Designing a minibinder against a SnoaL-like domain-containing protein from Actinomycetes

Target sequence: MTTAVETTLAHFNAWTGGDFEEALRHVSPDVVCDTPNGTLTGPEAYRGFMGPFAASLRSSKLLAAFGDDHQALIMYDAETALVADAPGAELHTVRDGLITSIKIIFDRQPFVEARRS

Starting binder, 73 residues: IEVELVDDNIAEVDFEDEDGEEYIFFIVFNYDPDSDEIEVGILGMGYPFSFLNKITDENLEEIAELIKELLKQ

Folding the sequences together gives this model.
């Protein structure tokens, strides 16, 4: 039996570990990702948004992970080259071992300030 | 389009759209000097998708070549 948390953590460990292609193996072709910036549909839109963030990571730390058979909620700290304190939270819905829904919460303001516009 | 290297794998881009409005955004890149190939992606966390959609594949190709020129200096 694979819980939603197990799938979500495999995905998290892959993208924070520098292997975004492995992370995408846990993502459904029908994935919908809700972010503070808007909604992303499909794995390629998700890659276009999250891949560059993952490539900019300097470090990460999982703070908590909870879930049941179908959903997982994680919270983590992250440090990127542009933003030293970039914590995030994600709610995943998992079906048949694949993430079908991702809701990401993070504070956009530090990223806005980093561009100095 | 103007480009400046600001970290090992990050470039700052000064972009002007068709209406003459200027924007600054960041590109993460991965350059392989053995193959002379470069991958680029926009660090989009601080931007609405309406802005990100203005940046075309042709813009990204131009930015990628500018980054390679800077790396070879």
């Amino acid at each position: 039996m694979t819980t939603a948390v197990e799938t979500t953590l495999a995905h998290f460990n892959a993208w924070t570990g520098g292997d975004f292609e492995e992370a995408l193996r846990h993502v459904s072709p029908d994935v919908v990702c809700d972010t503070p910036n808007g909604t992303l549909t499909g794995p390629e839109a998700y890659r276009g948004f999250m891949g560059p963030f993952a490539a900019s990571l300097r470090s990460s730390k999982l703070l908590a992970a909870f879930g049941d058979d179908h959903q997982a909620l994680i919270m983590y700290d992250a440090e990127t080259a542009l933003v030293a304190d970039a914590p995030g939270a994600e709610l995943h819905t998992v079906r048949d071992g694949l993430i079908t829904s991702i809701k990401i919460i993070f504070d956009r303001q530090p990223f806005v300030e980093a561009r100095r516009s | 389009i103007e480009v400046e290297l600001v970290d090992d794998n990050i470039a700052e881009v000064d972009f002007e759209d068709e209406d003459g409005e200027e924007y600054i955004f960041f590109i993460v890149f991965n350059y392989d000097p053995d193959s002379d190939e470069i991958e680029v992606g926009i660090l989009g966390m601080g931007y609405p998708f309406s802005f990100l959609n203005k940046i075309t594949d042709e813009n990204l190709e131009e930015i990628a070549e500018l980054i390679k020129e800077l790396l070879k200096q």

The site combined a hydrophobic patch, including target Phe49, Phe53, Leu82, Phe106 and Phe111, with the polar residues Asn37, Arg58, Arg108 and Arg115. A binder loop running from Leu43 to Tyr47 placed Met45 among the phenylalanines and made backbone hydrogen bonds to target Asn37, Arg108 and Arg115. Binder Phe26 and Val28, on the third strand, and the binder's own Phe49, on the first helix, added nonpolar contacts. All structures and outcomes described here were computed, and none was tested experimentally.

1. The mutant I10L/F26R/V28T/F49R sent computed binding far below that of the starting design. No reliable complex was predicted for it. In the start, binder Phe26 had rested against target Leu82, Ala114 and Arg115, Val28 against Pro52 and Ala55, and binder Phe49 against a patch including target Leu40 and Phe49. Putting charged or polar groups on these surfaces probably cost hydrophobic contact, though no single replacement could be blamed.

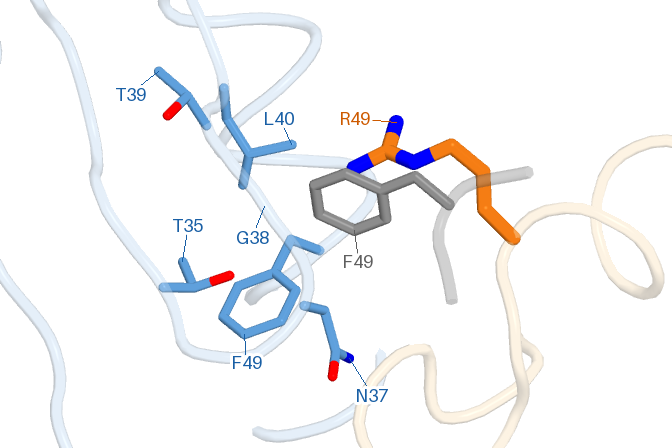
F49R beside target Asn37, Leu40 and Phe49, with the old side chain gray, the new one orange and target residues blue. Throughout, dashed lines are the polar contacts of just the one model drawn; the text follows the consensus of the predictions, so the two can differ.

2. With L43F/G46D, both in the binder loop, computed binding went up. Phe43 kept the leucine's contacts with target Ser56 and Leu82 and exchanged Pro52 for the aromatic Phe53 and Phe111. Where glycine had offered only backbone hydrogen bonds, Asp46 lay against target Phe111 and Val112 and formed a salt bridge with Arg115. Aromatic packing, charge pairing or both may have helped. This mutant became the best design so far.

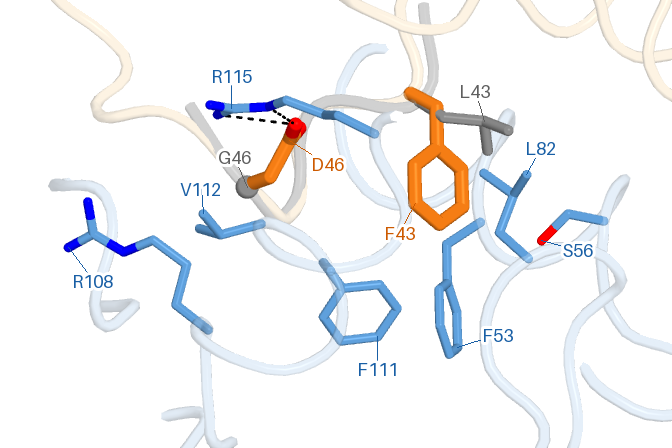
L43F and G46D with target Phe53, Leu82, Phe111, Val112 and Arg115.

3. Y47F lowered computed binding and was dropped. The ring of this loop residue still lay against target Arg115, but its hydrogen bond to that arginine disappeared, as did its backbone bond to Asn37. Binder Asp46 also lost its backbone bond to Arg115, and Pro48 its contact with target Arg108. Since only a hydroxyl had been removed, that group probably helped seat the loop.

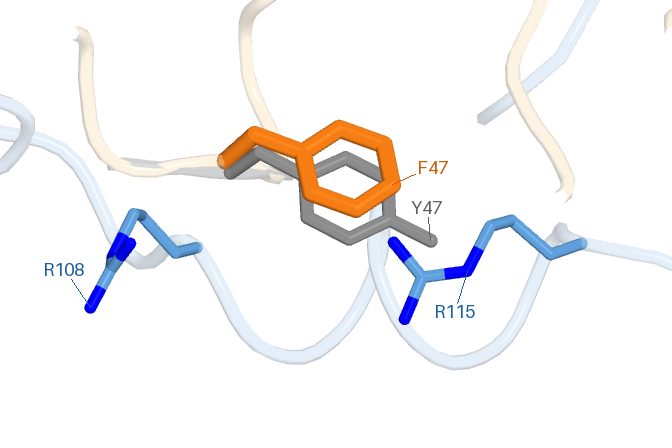
Y47F beside target Arg108 and Arg115.

4. I10E/F26Y/D46E/F49I brought computed binding down sharply, leaving the binder without a dependable placement. Ile10, on the second strand, had touched target Leu82, a poor partner for a carboxylate. Glutamate at binder position 46 kept the charge but lengthened the reach toward target Arg115, while isoleucine at 49 put a beta-branched side chain beside target residues 37 to 40. Their separate effects could not be resolved.

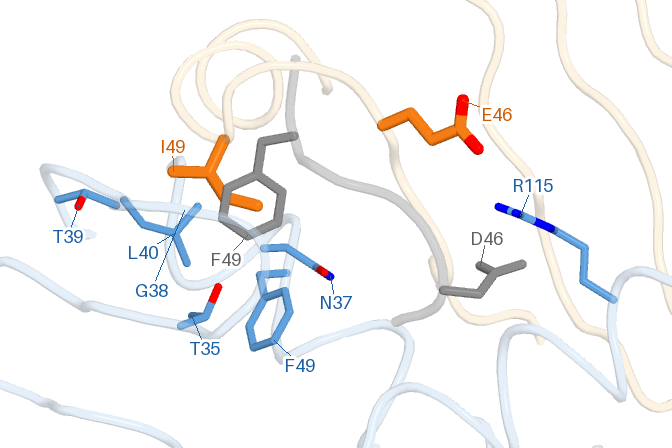
F49I and D46E with target Asn37, Leu40, Phe49 and Arg115.

5. Computed binding stayed about level with E4M/D7E/I10L/Y47H, and the mutant was not kept. His47 reproduced the tyrosine's hydrogen bonds to target Asn37 and Arg115, suggesting that another polar ring could serve there. Glu7 preserved the salt bridge to target Arg58, and Leu10 touched Ala81 as well as Leu82. Met4 gave up a salt bridge to target Arg116 but stayed in contact with it.

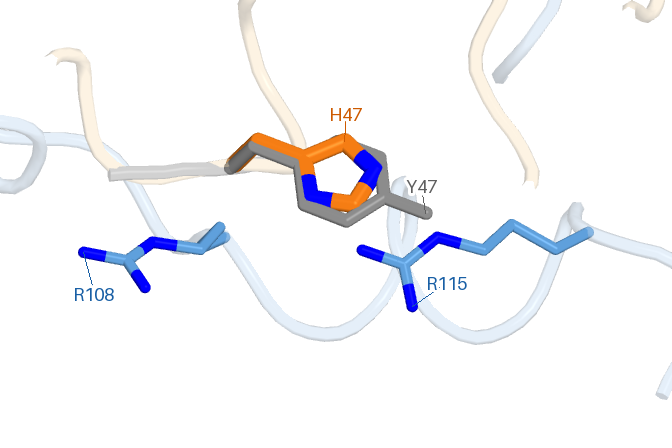
Y47H near target Arg108 and Arg115.

6. E4L/I42V/D46L/Y47A caused a large fall in computed binding. Leu46 still covered target Phe111, Val112 and Arg115 but could not pair with the arginine's charge, and Leu4 likewise lost the bridge to Arg116. Ala47 no longer reached Arg115, and the backbone bonds from binder positions 47 and 49 to target Asn37 vanished. These polar losses were a plausible cause, although Val42, at the fringe of the interface, could also have contributed.

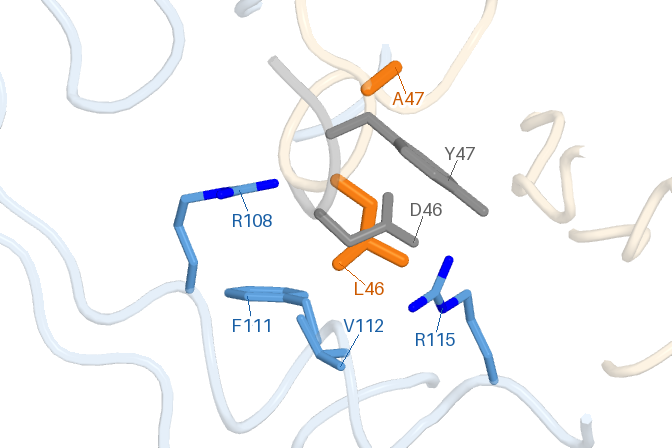
D46L and Y47A with target Arg108, Phe111, Val112 and Arg115.

7. For E4Q/V28M/M45Y/P48H, computed binding dropped steeply, and the model found no convincing way to dock the binder. Met45 had fitted among target Phe49, Phe53, Phe106 and Phe111, where a rigid tyrosine with a polar tip may have been hard to accommodate. The mutant also enlarged binder Val28, next to target Pro52 and Ala55, and removed the loop proline that touched Arg108, so the cause remained open.

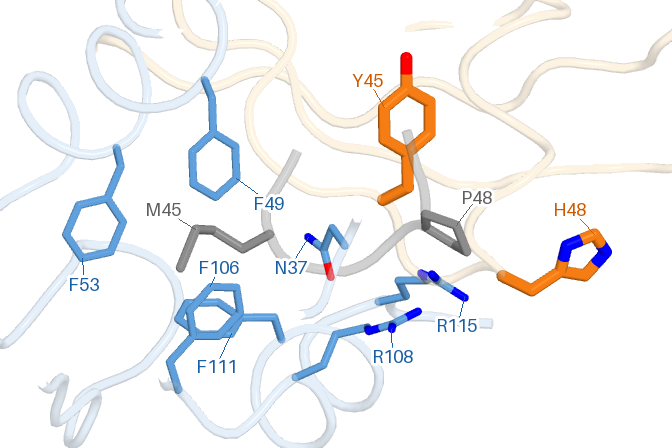
M45Y and P48H laid onto the earlier design's pose, with target Phe49, Phe53, Phe106, Arg108 and Phe111.

8. D7E/G41N left computed binding essentially unchanged and was not carried forward. On the first strand, Glu7 bridged to target Arg58 and touched Ala81 just as aspartate had, so either acid seemed adequate. Asn41, on the fourth strand, only grazed target Pro52, like the glycine before it.

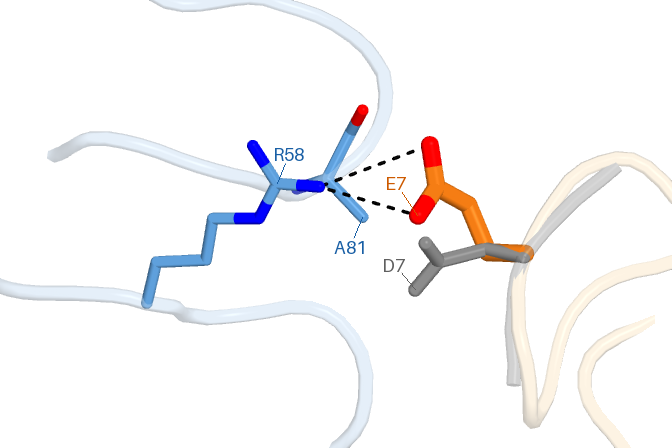
D7E with target Arg58 and Ala81.

9. The single replacement F26Y raised computed binding. The ring stayed against target Leu82 and Arg115, and the tyrosine added a hydrogen bond to the backbone of Arg116, a likely source of the gain. Nearby contacts shifted too: binder Ile24 met Arg116, while Glu4 lost its salt bridge to that residue and Glu12 its bond to that backbone. Tyr26, earlier part of the unsuccessful mutant 4, joined Phe43 and Asp46 in the best design so far.

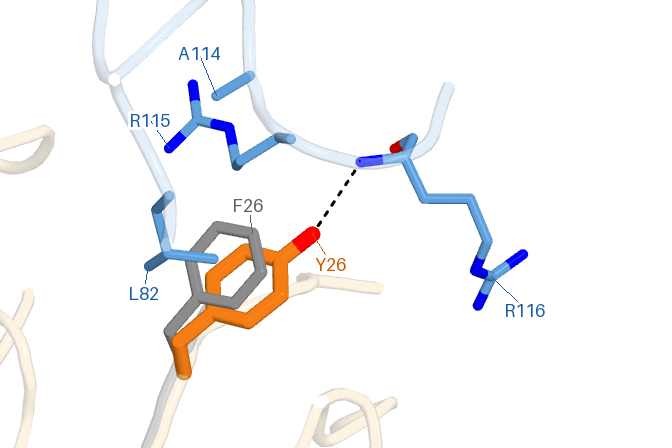
F26Y with target Leu82, Ala114, Arg115 and Arg116.

10. M45H/Y47Q took computed binding down. His45 touched the same target phenylalanines as methionine, but its polar ring probably suited that hydrophobic cluster less well. Gln47 retained the backbone bond to target Asn37 while losing both the packing and the hydrogen bond with Arg115. Either replacement could have accounted for the decline, and neither was kept.

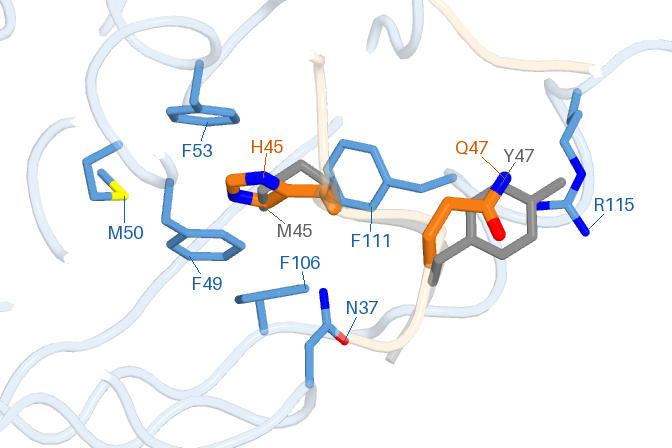
M45H and Y47Q with target Asn37, Phe49, Phe53, Phe106, Phe111 and Arg115.

11. After E12T/D14E/V28L/I42Y, computed binding was far lower and the modelled complex too uncertain to interpret. In the best design so far, Glu12 and Asp14 on the second strand both formed salt bridges with target Arg116, which threonine could not do. Leu28 and Tyr42 added bulk near target Pro52. Lost charge pairing and crowding were both possible explanations.

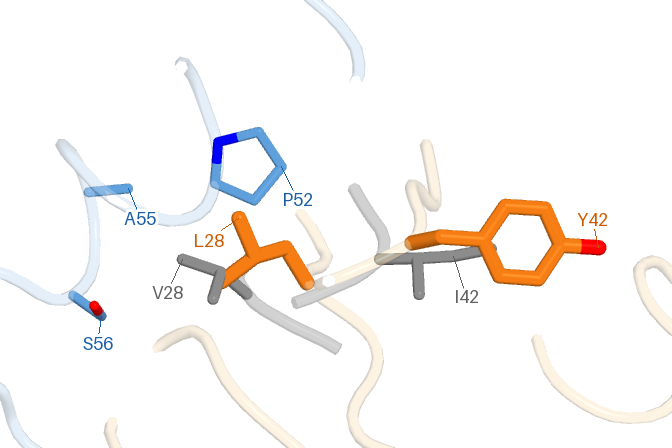
V28L and I42Y near target Pro52, Ala55 and Ser56.

12. Y26T/Y47H cut computed binding severely. Thr26 still reached target Leu82 but lost the tyrosine's contact with Arg115 and its hydrogen bond to the Arg116 backbone. His47 maintained the contacts of Tyr47, as it had in the neutral mutant 5. That pointed to the missing ring at binder position 26 as the likelier cause, although Y26T was not tried alone.

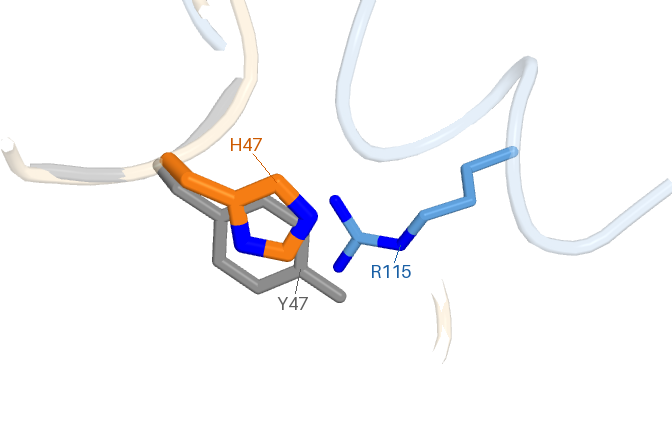
Y47H beside target Arg115.

13. With M45R/Y47D, computed binding went a long way down, and no trustworthy arrangement of the two chains emerged. In the previous geometry, Arg45 would have buried a charge among the target's phenylalanines, which is usually costly. Asp47 offered a charge complementary to target Arg115, but lacked the ring that had lain against it.

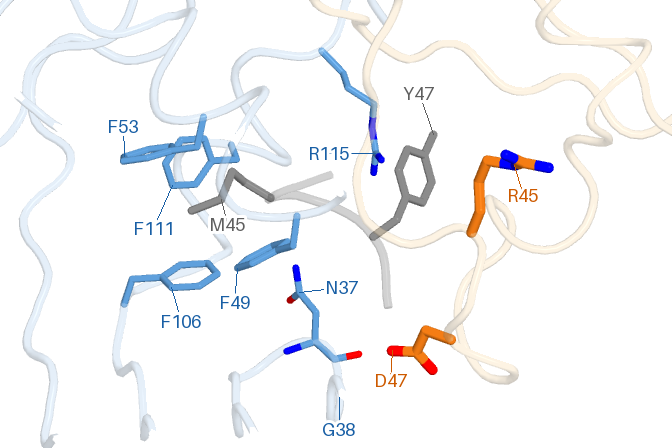
M45R and Y47D laid onto the earlier design's pose, with target Asn37, Phe49, Phe53, Phe106, Phe111 and Arg115.

14. D46W alone was enough to drive computed binding far down, and the binder could no longer be placed with any certainty. Asp46 had sat against target Phe111 and Val112 while pairing with Arg115. Tryptophan removed the charge and was probably too large for that space.

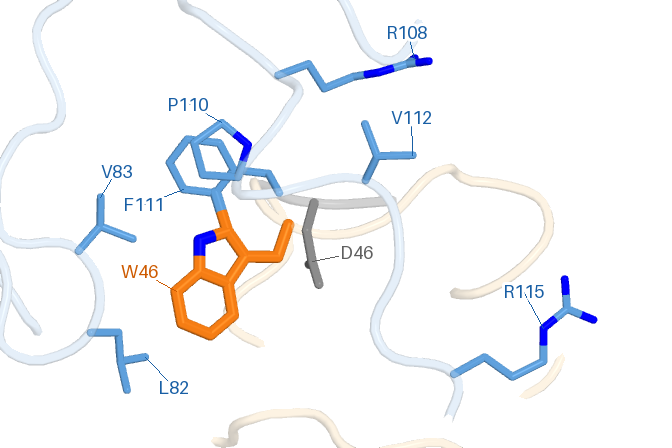
D46W with target Arg108, Phe111, Val112 and Arg115.

15. E4R/G44L/F49L/E69A moved computed binding up, and all four replacements entered the best design so far. Leu44 kept the loop's backbone bond to target Asn37 and added a side-chain contact with target Phe49. Binder Leu49 held most of the old phenylalanine's contacts, losing Thr39. The extra hydrophobic contact at 44 was a plausible, though unisolated, source of the gain. Ala69, on the second helix, had no lasting contact with the target, and Arg4 brought a potentially repulsive charge near target Arg116.

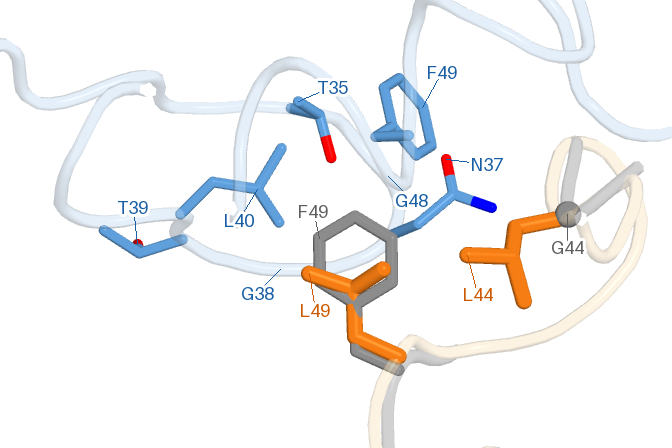
G44L and F49L with target Asn37, Gly38, Thr39, Leu40 and Phe49.

16. V40I/L52K made no appreciable difference to computed binding and was set aside. Binder position 40, on the fourth strand, and position 52, on the first helix, did not consistently engage the target before or after replacement. Binder Leu49 picked up a contact with target Thr39, without evident benefit.

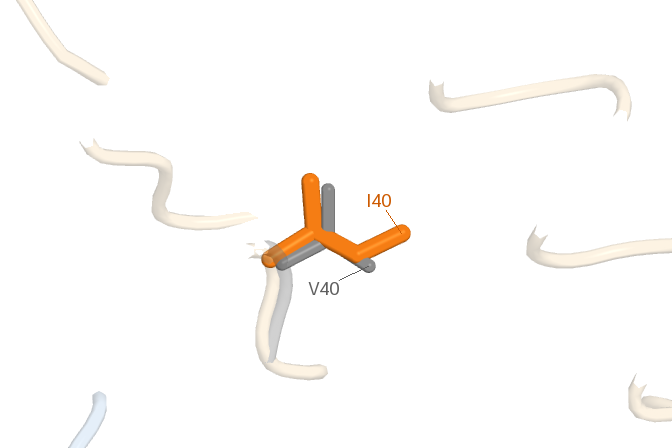
V40I, with no target residue close enough to be drawn.

17. I10V/I42V pushed computed binding down heavily and was discarded. Each replacement shortened a strand residue that had only skimmed the target. Val10 now touched target Leu82, Val42 remained marginal near Gly48 and Pro52, and binder Leu49 lost its contact with target Phe49, while other contacts were gained. These small shifts did not explain so large a drop.

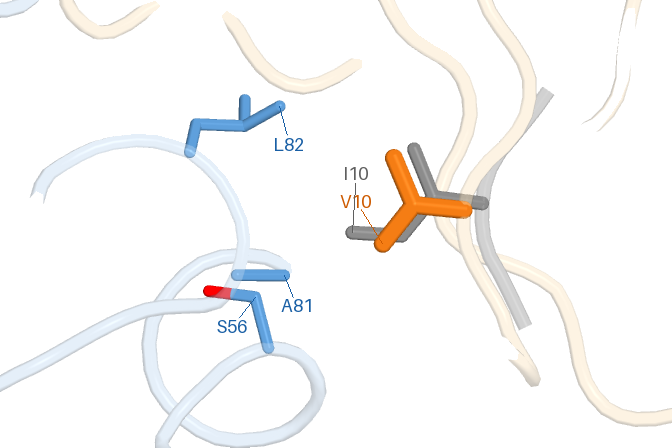
I10V near target Ser56, Ala81 and Leu82.

The best design overall was mutant 15, which carried E4R/F26Y/L43F/G44L/G46D/F49L/E69A relative to the start. Its computed binding was far higher than the starting design's, and its interface was predicted with confidence.

Final sequence: IEVRLVDDNIAEVDFEDEDGEEYIFYIVFNYDPDSDEIEVGIFLMDYPLSFLNKITDENLEEIAELIKALLKQ

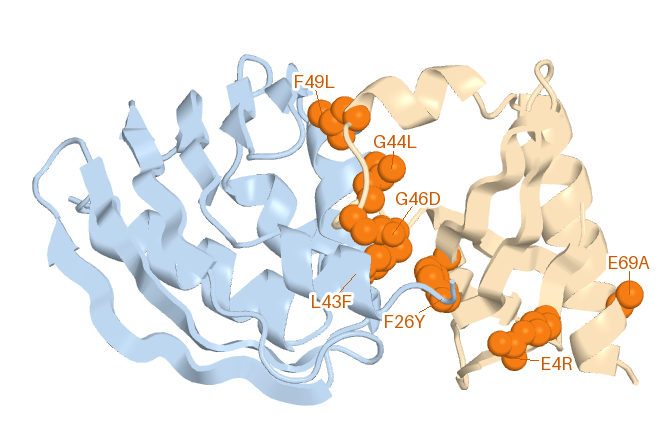
The whole final complex, with the target pale blue, the binder pale orange and side chains that differ from the start as orange spheres.

The predictions favored a binder loop that filled the target's phenylalanine cluster with hydrophobic side chains: an aromatic ring at 43, leucine at 44 and flexible methionine at 45, with leucine or phenylalanine nearby at 49. The binder backbone at 44, 45, 47 and 49 hydrogen-bonded to target Asn37. Around target Arg115, they favored a small acid at binder position 46 and rings able to hydrogen-bond at 26 and 47. Tyrosine beat phenylalanine at both in single replacements, although the Tyr47 hydrogen bond to Arg115 was absent from the final model. At the edges, binder Val28 covered target Pro52 and Ala55, an acid at 7 paired with target Arg58, and acids at 12 and 14 paired with Arg116.

The clearest changes to avoid were tryptophan at binder position 46 and removal of the Tyr47 hydroxyl. On the weaker evidence of combined replacements, the predictions also disfavored polar or charged residues at 45, loss of the ring at 26 or 47, and arginine or isoleucine at 49. They supported leaving binder Val28 and Ile42 alone as well, since every mutant that altered either had far lower computed binding.